The target was an AA1-like domain-containing protein from Colletotrichum: MQLFSTLLLLVPALASPVARRQEEATCSQKSAKVPEWTLTGFDYHASYTFTTPAHQNSWGYISFNVSNPVLDYDVACSAASSQLSDFFYGDQVYTCSPPVGQSAATSFTWSYPERALTLNQSWTCNDDPSYPTRFTARGDAVADLQCEETSWENSNWTLGQVYSQRNINCGIITLPTPVKAISATA

The starting design was a 64-residue minibinder: MKKKITIEIEFKDDISAEEKGEISYQFLMHLRRARGNDKLLKEVVRIIKEYSNYVKAVVEDEED

Folding the sequences together gives this model.
């Protein structure tokens, strides 16, 4: 009397192939539904360095990685500026660097006064070889940065030492960046 | 002779992420079917326009 209903031997084999697969979206299907990028390691910082009371060498820096749900790699984005007083005003387009061998063309603008980031990215899906589909998406975000300024001045300054420095550090955040517009060419 | 279609959509601010995704999916599915069928393309654009600030469509001939 024992029993063993081990008759499912056929069932496992049949179920696997058929059940695949409604859940595996193609590149084009994923691309058509992408709601947003995730910008990780989002870092703005700046230094205002005076090497003498009358002379400064000051720089602002922005960096982050762009994660697109459709791509299995991130794209590194960064820029530096010496344009006083806020370094980034949203009027320059910076080109990002995909990993070697990857070609998701990615660019951004950044404004520190507005805390505003715009993003543009293009990529191609080849899930239908007869109709390669190129996607281009753009969007923007306002970064909720919590920036801290610190400063010091050398009251016993002599030539050859740094006279003073003021630093802005905004911490590292993750910035969701909604897709506002998407185009597809096929 | 094939046609190459490009459609760009800017979504209205008040649509949900799910609505955005569904509209983009329906747009993609019909993009490939609308090649050479101007009536179908116009209908797809009309539907998408209800949910969009902006829709631009360009149709070009691909040469043999």
């Amino acid at each position: 009397m024992q029993l063993f209903s081990t008759l499912l031997l056929l069932v496992p084999a049949l179920a696997s192939p058929v059940a695949r697969r409604q859940e595996e979206a193609t590149c084009s299907q994923k691309s058509a539904k992408v709601p947003e990028w995730t910008l990780t390691g989002f870092d703005y910082h700046a230094s205002y360095t005076f090497t003498t009371p009358a002379h400064q060498n000051s720089w602002g820096y922005i960096s982050f990685n762009v994660s697109n749900p459709v791509l299995d790699y991130d794209v590194a984005c960064s820029a530096a500026s010496s344009q006083l007083s806020d370094f980034f005003y949203g009027d320059q387009v910076y080109t990002c660097s995909p990993p070697v061998g990857q070609s998701a063309a990615t660019s951004f603008t950044w404004s520190y006064p507005e805390r505003a980031l715009t993003l543009n990215q293009s990529w191609t899906c080849n899930d239908d070889p007869s109709y390669p589909t190129r996607f281009t998406a753009r969007g923007d975000a306002v970064a909720d940065l919590q920036c801290e300024e610190t400063s010091w001045e050398n009251s016993n300054w002599t030539l050859g030492q740094v006279y003073s420095q003021r630093n802005i550090n905004c911490g590292i955040i993750t910035l969701p960046t909604p897709v506002k517009a998407i185009s597809a060419t096929a | 002779m094939k046609k190459k279609i490009t459609i760009e959509i800017e979504f209205k601010d008040d649509i949900s992420a799910e609505e955005k995704g569904e509209i983009s999916y329906q747009f993609l599915m019909h993009l490939r079917r609308a090649r050479g069928n101007d009536k179908l393309l116009k209908e797809v654009v009309r539907i998408i326009k209800e949910y969009s600030n902006y829709v631009k469509a360009v149709v070009e001939d691909e040469e043999d």

The site combined the target's C-terminal strand, Lys180 to Ala186, with a helical stretch around Ser28 to Lys33 and a patch containing Tyr131, Thr133 and Phe135. The binder's first strand paired with the target strand through the backbones of Ile5, Ile7, Ile9 and Phe11, while its first helix lay across the other two elements. All structures and binding effects described here were computed and would need experimental confirmation.

## Variant 1: I5V

With I5V, predicted affinity stayed about the same, and the starting design remained the incumbent. Binder residue 5, in the first strand, hydrogen-bonded to target Ala186 through its backbone as either isoleucine or valine. Both are β-branched and suit a strand, so the missing methylene probably mattered little.

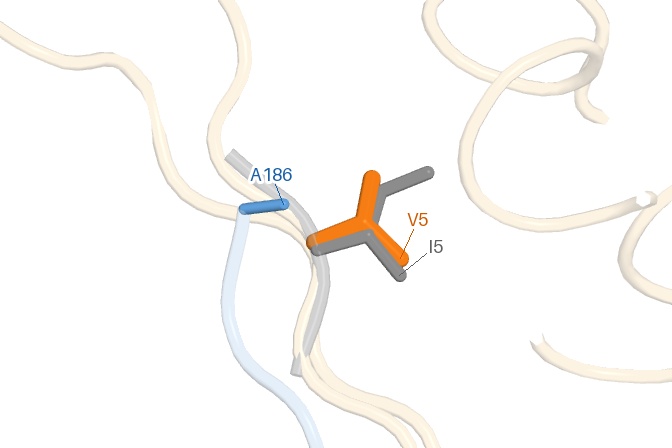
I5V near target Ala186, with the old side chain gray, the new one orange and target residues blue. In every panel, a dashed line is a polar contact in that particular model; a bond that most other predictions lack is treated as absent in the text.

## Variant 2: E8N and I9L

Swapping in E8N and I9L gave a stronger predicted binder, which became the incumbent. In the first strand, Asn8 still packed against target Ser183 but gave up the glutamate's salt bridge to Arg138. Leu9 kept the backbone hydrogen bond to target Ile182 and added side-chain packing against it. Binder Phe11 and Lys20 also gained contact with target Val34. A better hydrophobic fit may have outweighed the lost charge pair, but the two replacements were not tested separately.

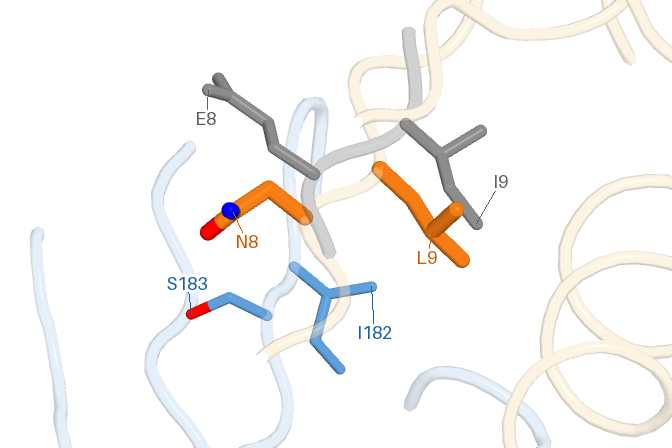
E8N and I9L with target Ile182 and Ser183.

## Variant 3: L9M

Against the new incumbent, L9M was computed to be worse. Methionine preserved both the backbone bond and the packing with target Ile182, but the pose shifted, and binder Phe11 and Lys20 lost Val34. The longer, unbranched side chain may have seated the strand differently from leucine.

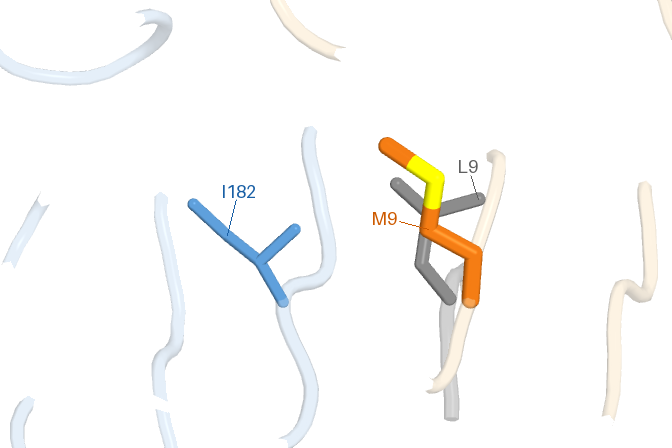
L9M beside target Ile182.

## Variant 4: R35K

In the R35K variant, modelled recognition of the target was poorer than in the incumbent. From the loop after the first helix, lysine touched target Tyr131 and Ala186 just as arginine had, although binder Lys4 lost its contact with Ala186. Charge was conserved, so arginine's flat guanidinium group may simply have suited the tyrosine ring and the chain end better.

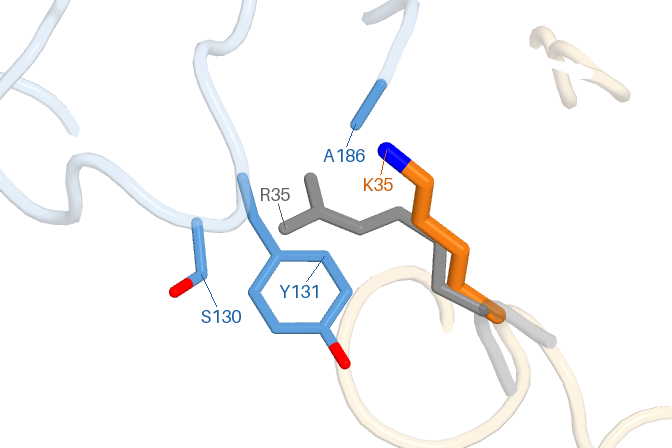
R35K with target Ser130, Tyr131 and Ala186.

## Variant 5: R46A

For R46A, the predicted call was weaker binding. Neither residue at this position in the binder's second helix made a lasting contact with the target. Nevertheless, binder Phe11 and Lys20 lost target Val34, and Tyr25 lost a backbone hydrogen bond to Ala32. Any effect was presumably indirect.

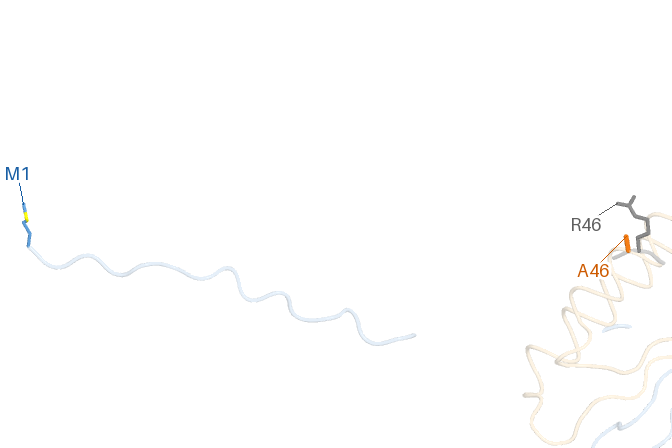
R46A with target Met1.

## Variant 6: T6F

With T6F, expected affinity fell sharply. Binder Thr6 had hydrogen-bonded to target Thr185 across the paired strands, whereas the phenylalanine variant could not be placed on the target with confidence. Losing the hydroxyl and crowding the pairing with a large ring were both plausible causes.

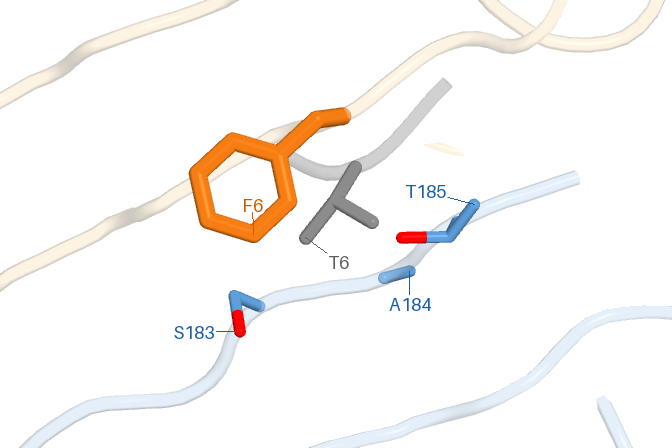
T6F with target Ser183, Ala184 and Thr185.

## Variant 7: R32K

Swapping in R32K left a far weaker predicted binder. Arg32, near the end of the binder's first helix, had made a hydrogen bond to target Ser28 and a salt bridge to Asp127. With lysine, no reliable binding arrangement emerged. Positive charge alone was apparently insufficient, perhaps because lysine lacks arginine's reach and spread of hydrogen-bond donors.

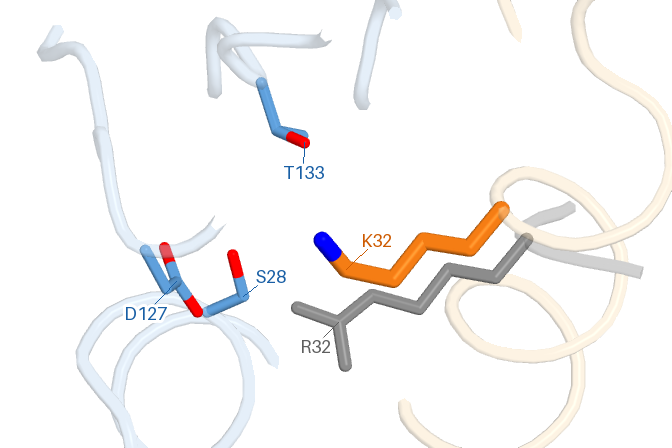
R32K with target Ser28, Asp127 and Thr133.

## Variant 8: I47V

Compared with the incumbent, I47V was modelled as worse. Position 47, in the binder's second helix, had no persistent target contact before or after, yet the same contacts with target Val34 and Ala32 disappeared as with R46A. The smaller side chain may have loosened the binder's own packing, though the contacts did not establish that.

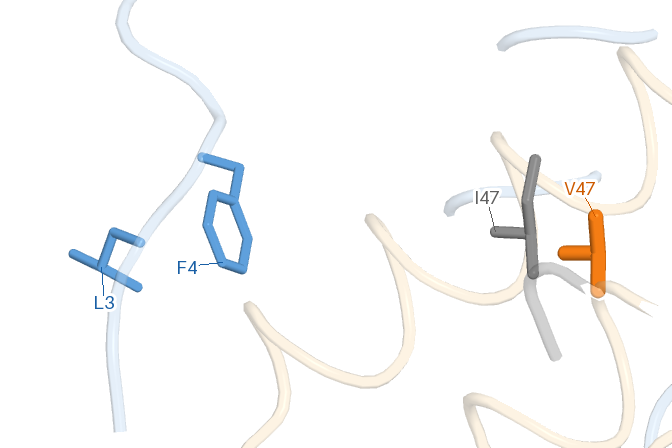
I47V with target Leu3 and Phe4.

## Variant 9: L9W

In the L9W variant, predicted recognition was much poorer than in the incumbent. Leucine had both paired with and packed against target Ile182, while tryptophan left the whole docking uncertain. The indole was probably too bulky for this strand position, consistent with the smaller penalty for methionine.

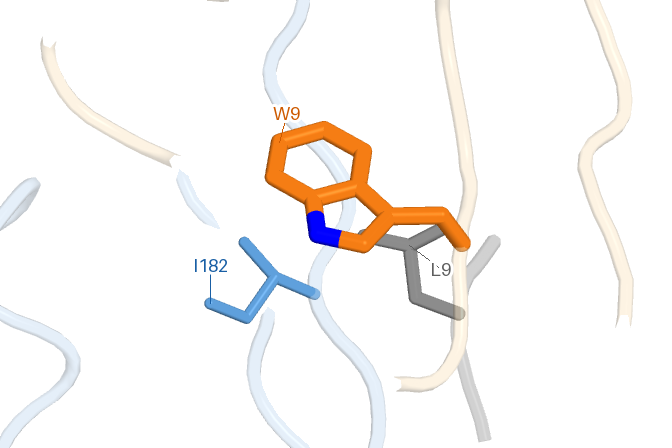
L9W beside target Ile182.

## Variant 10: R46H

R46H drew a prediction of weaker binding. Like arginine and alanine, histidine stayed out of regular contact with the target, and binder Phe11 and Lys20 again lost Val34. Both replacements removed a long, positively charged side chain from the second helix, which might have mattered for helix support or electrostatics. Direct contacts offered no explanation.

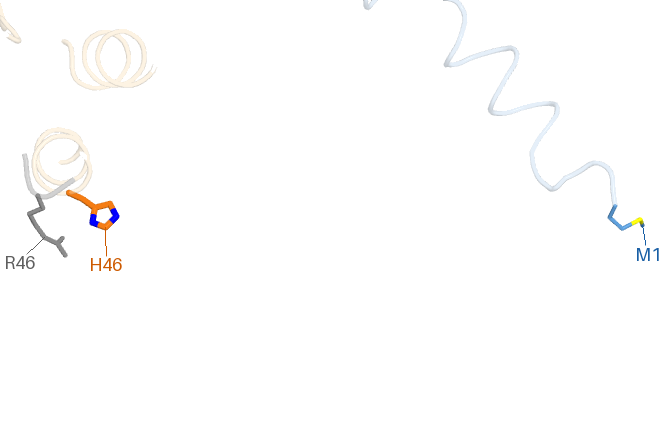
R46H with target Met1.

## Variant 11: G21Q

With G21Q, predicted affinity increased, and this variant became the incumbent. Gly21, in the binder's first helix, had only grazed target Ala32, Lys33 and Val34, whereas glutamine packed against Lys33. It probably filled vacant space, and it also favors a helix more than glycine does. The gain came even though binder Glu22 lost its salt bridge to Lys33 and Arg32 lost its bonds to Ser28 and Asp127, so those particular interactions were apparently dispensable.

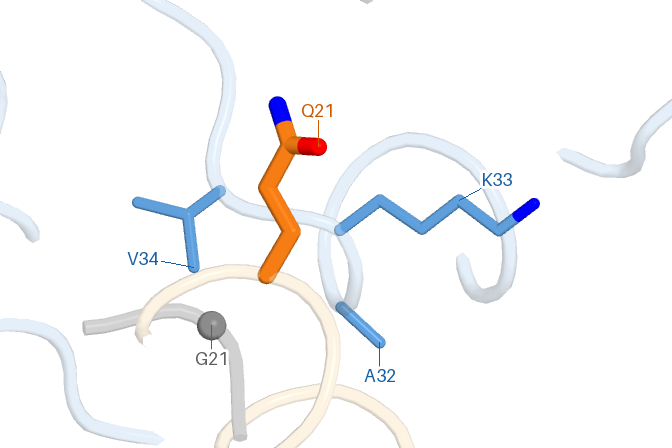
G21Q with target Ala32, Lys33 and Val34.

## Variant 12: K4R

Swapping in K4R made a weaker binder in the prediction. Lys4, early in the binder's first strand, had packed against target Thr185 and Ala186, but arginine only brushed them. Binder Leu28 also lost contact with target Ala184, and the return of the salt bridge from Arg32 to Asp127 did not compensate. Lysine's slimmer tip may have fitted the end of the strand better.

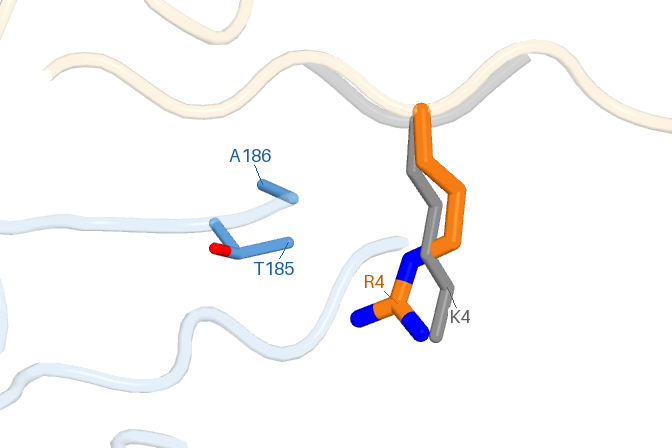
K4R with target Thr185 and Ala186.

## Variant 13: E22D and Y51K

Set against the incumbent, E22D with Y51K was computed to be far worse. In the first helix, Glu22 had no stable target contact by then, and aspartate made only a glancing one with Lys33. In the second helix, Tyr51 had hydrogen-bonded to the target's Thr6, while lysine found no steady partner. The pose also shifted. Removing the aromatic ring and its hydroxyl could have been responsible, but so could aspartate's poorer helix propensity, and neither replacement was tried alone.

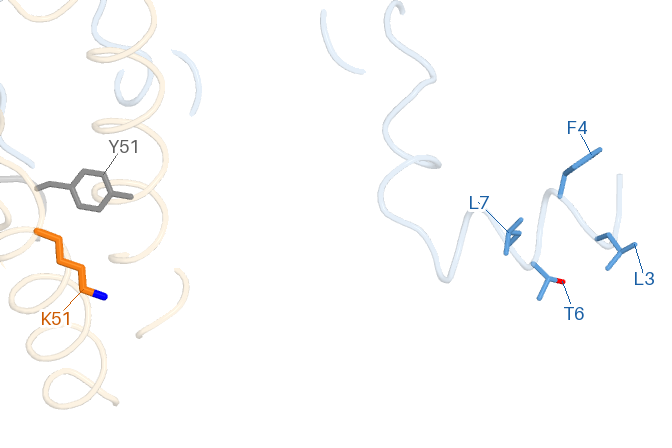
Y51K with target Leu3, Phe4, Thr6 and Leu7.

## Variant 14: A17Q

In the A17Q variant, modelled recognition improved, making it the incumbent. Ala17, early in the binder's first helix, had not engaged the target consistently. Glutamine reached far enough to hydrogen-bond to the backbone of target Val34 and pack against Glu36. Binder Gln21 also gained a bond to the Lys33 backbone, while Lys20 lost its packing on Val34. Long, neutral amides seemed well suited to this stretch of exposed main chain.

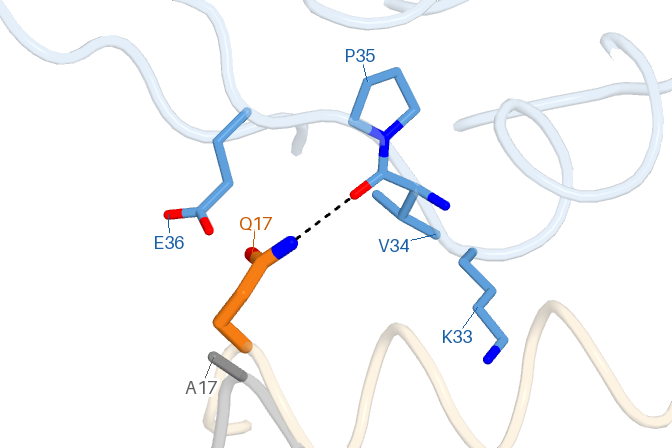
A17Q with target Lys33, Val34, Pro35 and Glu36.

## Variant 15: L9A

For L9A, the predicted verdict was much weaker binding. Alanine retained the backbone hydrogen bond to target Ile182 but lost the side-chain packing, so strand pairing alone was apparently not enough. Taken with methionine and tryptophan, this suggested a space sized for a medium, branched aliphatic residue, possibly one that also supported the binder's core.

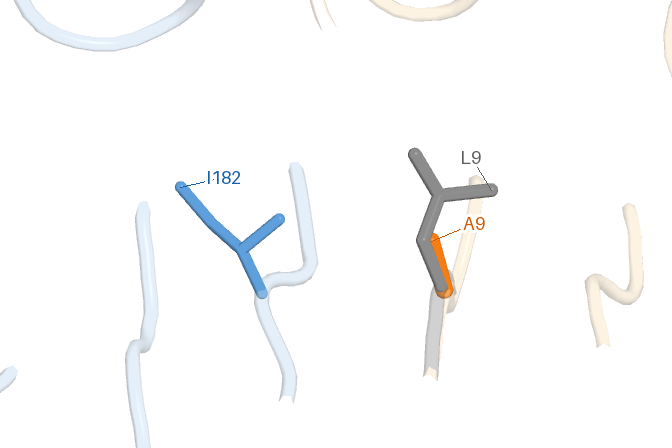
L9A beside target Ile182.

## Variant 16: Q26E

With Q26E, expected affinity was essentially unchanged, and the incumbent stood. Gln26, in the binder's first helix, had no regular target partner, and glutamate just skimmed target Leu8. The position seemed peripheral enough to accept a negative charge without benefiting from it.

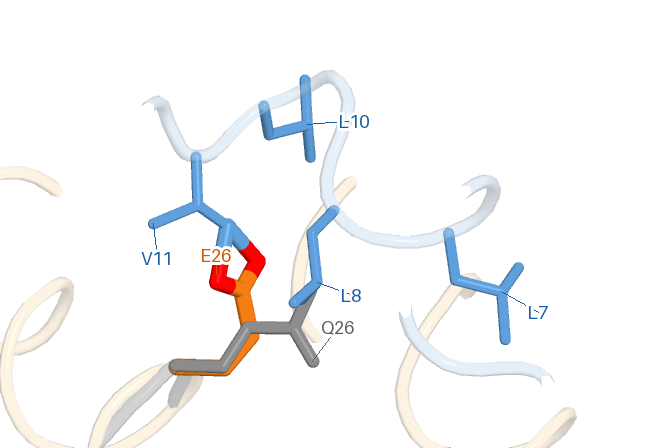
Q26E with target Leu7, Leu8, Leu10 and Val11.

## Variant 17: L31V

Swapping in L31V gave a stronger predicted binder and a new incumbent. Late in the binder's first helix, valine packed against target Ala184, Thr185 and Ala186, as leucine had. Binder Arg32 gained contact with target Asp128, while Leu9 lost its packing on Ile182. The shorter side chain may have let the helix settle more comfortably against the strand, but the contacts did not clearly explain the gain.

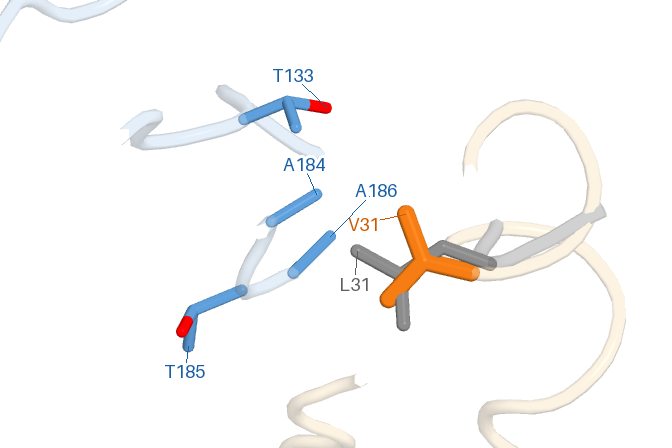
L31V with target Thr133, Ala184, Thr185 and Ala186.

## The resulting design

The best design overall carried E8N, I9L, A17Q, G21Q and L31V: MKKKITINLEFKDDISQEEKQEISYQFLMHVRRARGNDKLLKEVVRIIKEYSNYVKAVVEDEED

It was predicted to bind far better than the starting design, with a confidently modelled interface.

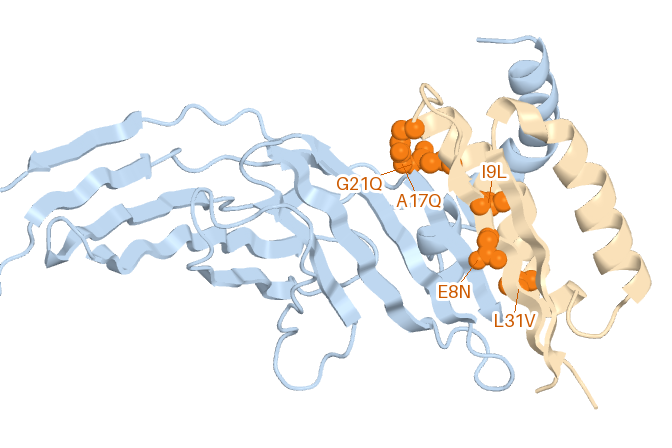
The final complex, with the target pale blue, the binder pale orange and side chains that differ from the start as orange spheres.

## What this target wants

The predictions favored a binder strand paired with target Lys180 to Ala186 through the backbones of positions 5, 7, 9 and 11. Position 5 accepted isoleucine or valine, while position 9 preferred leucine to methionine, alanine or tryptophan. Lys4 and the small, polar Thr6 suited the end near target Thr185. Binder Glu10 kept a salt bridge to target Arg138, and Phe11 packed on Val34 and Ile182.

Along the first helix, the models favored glutamines at 17 and 21 to reach the backbone of target Lys33 and Val34. Binder Tyr25, Leu28 and Met29 packed around target Ala32, and a compact valine at 31 suited Ala184 to Ala186. Arginine was preferred at 32 and 35, near target Tyr131.

The predictions argued against large aromatics at 6 and 9, against exchanging lysine and arginine at 4, 32 or 35, and against combining E22D with Y51K. They also favored keeping Arg46 and Ile47, although neither made a lasting contact with the target.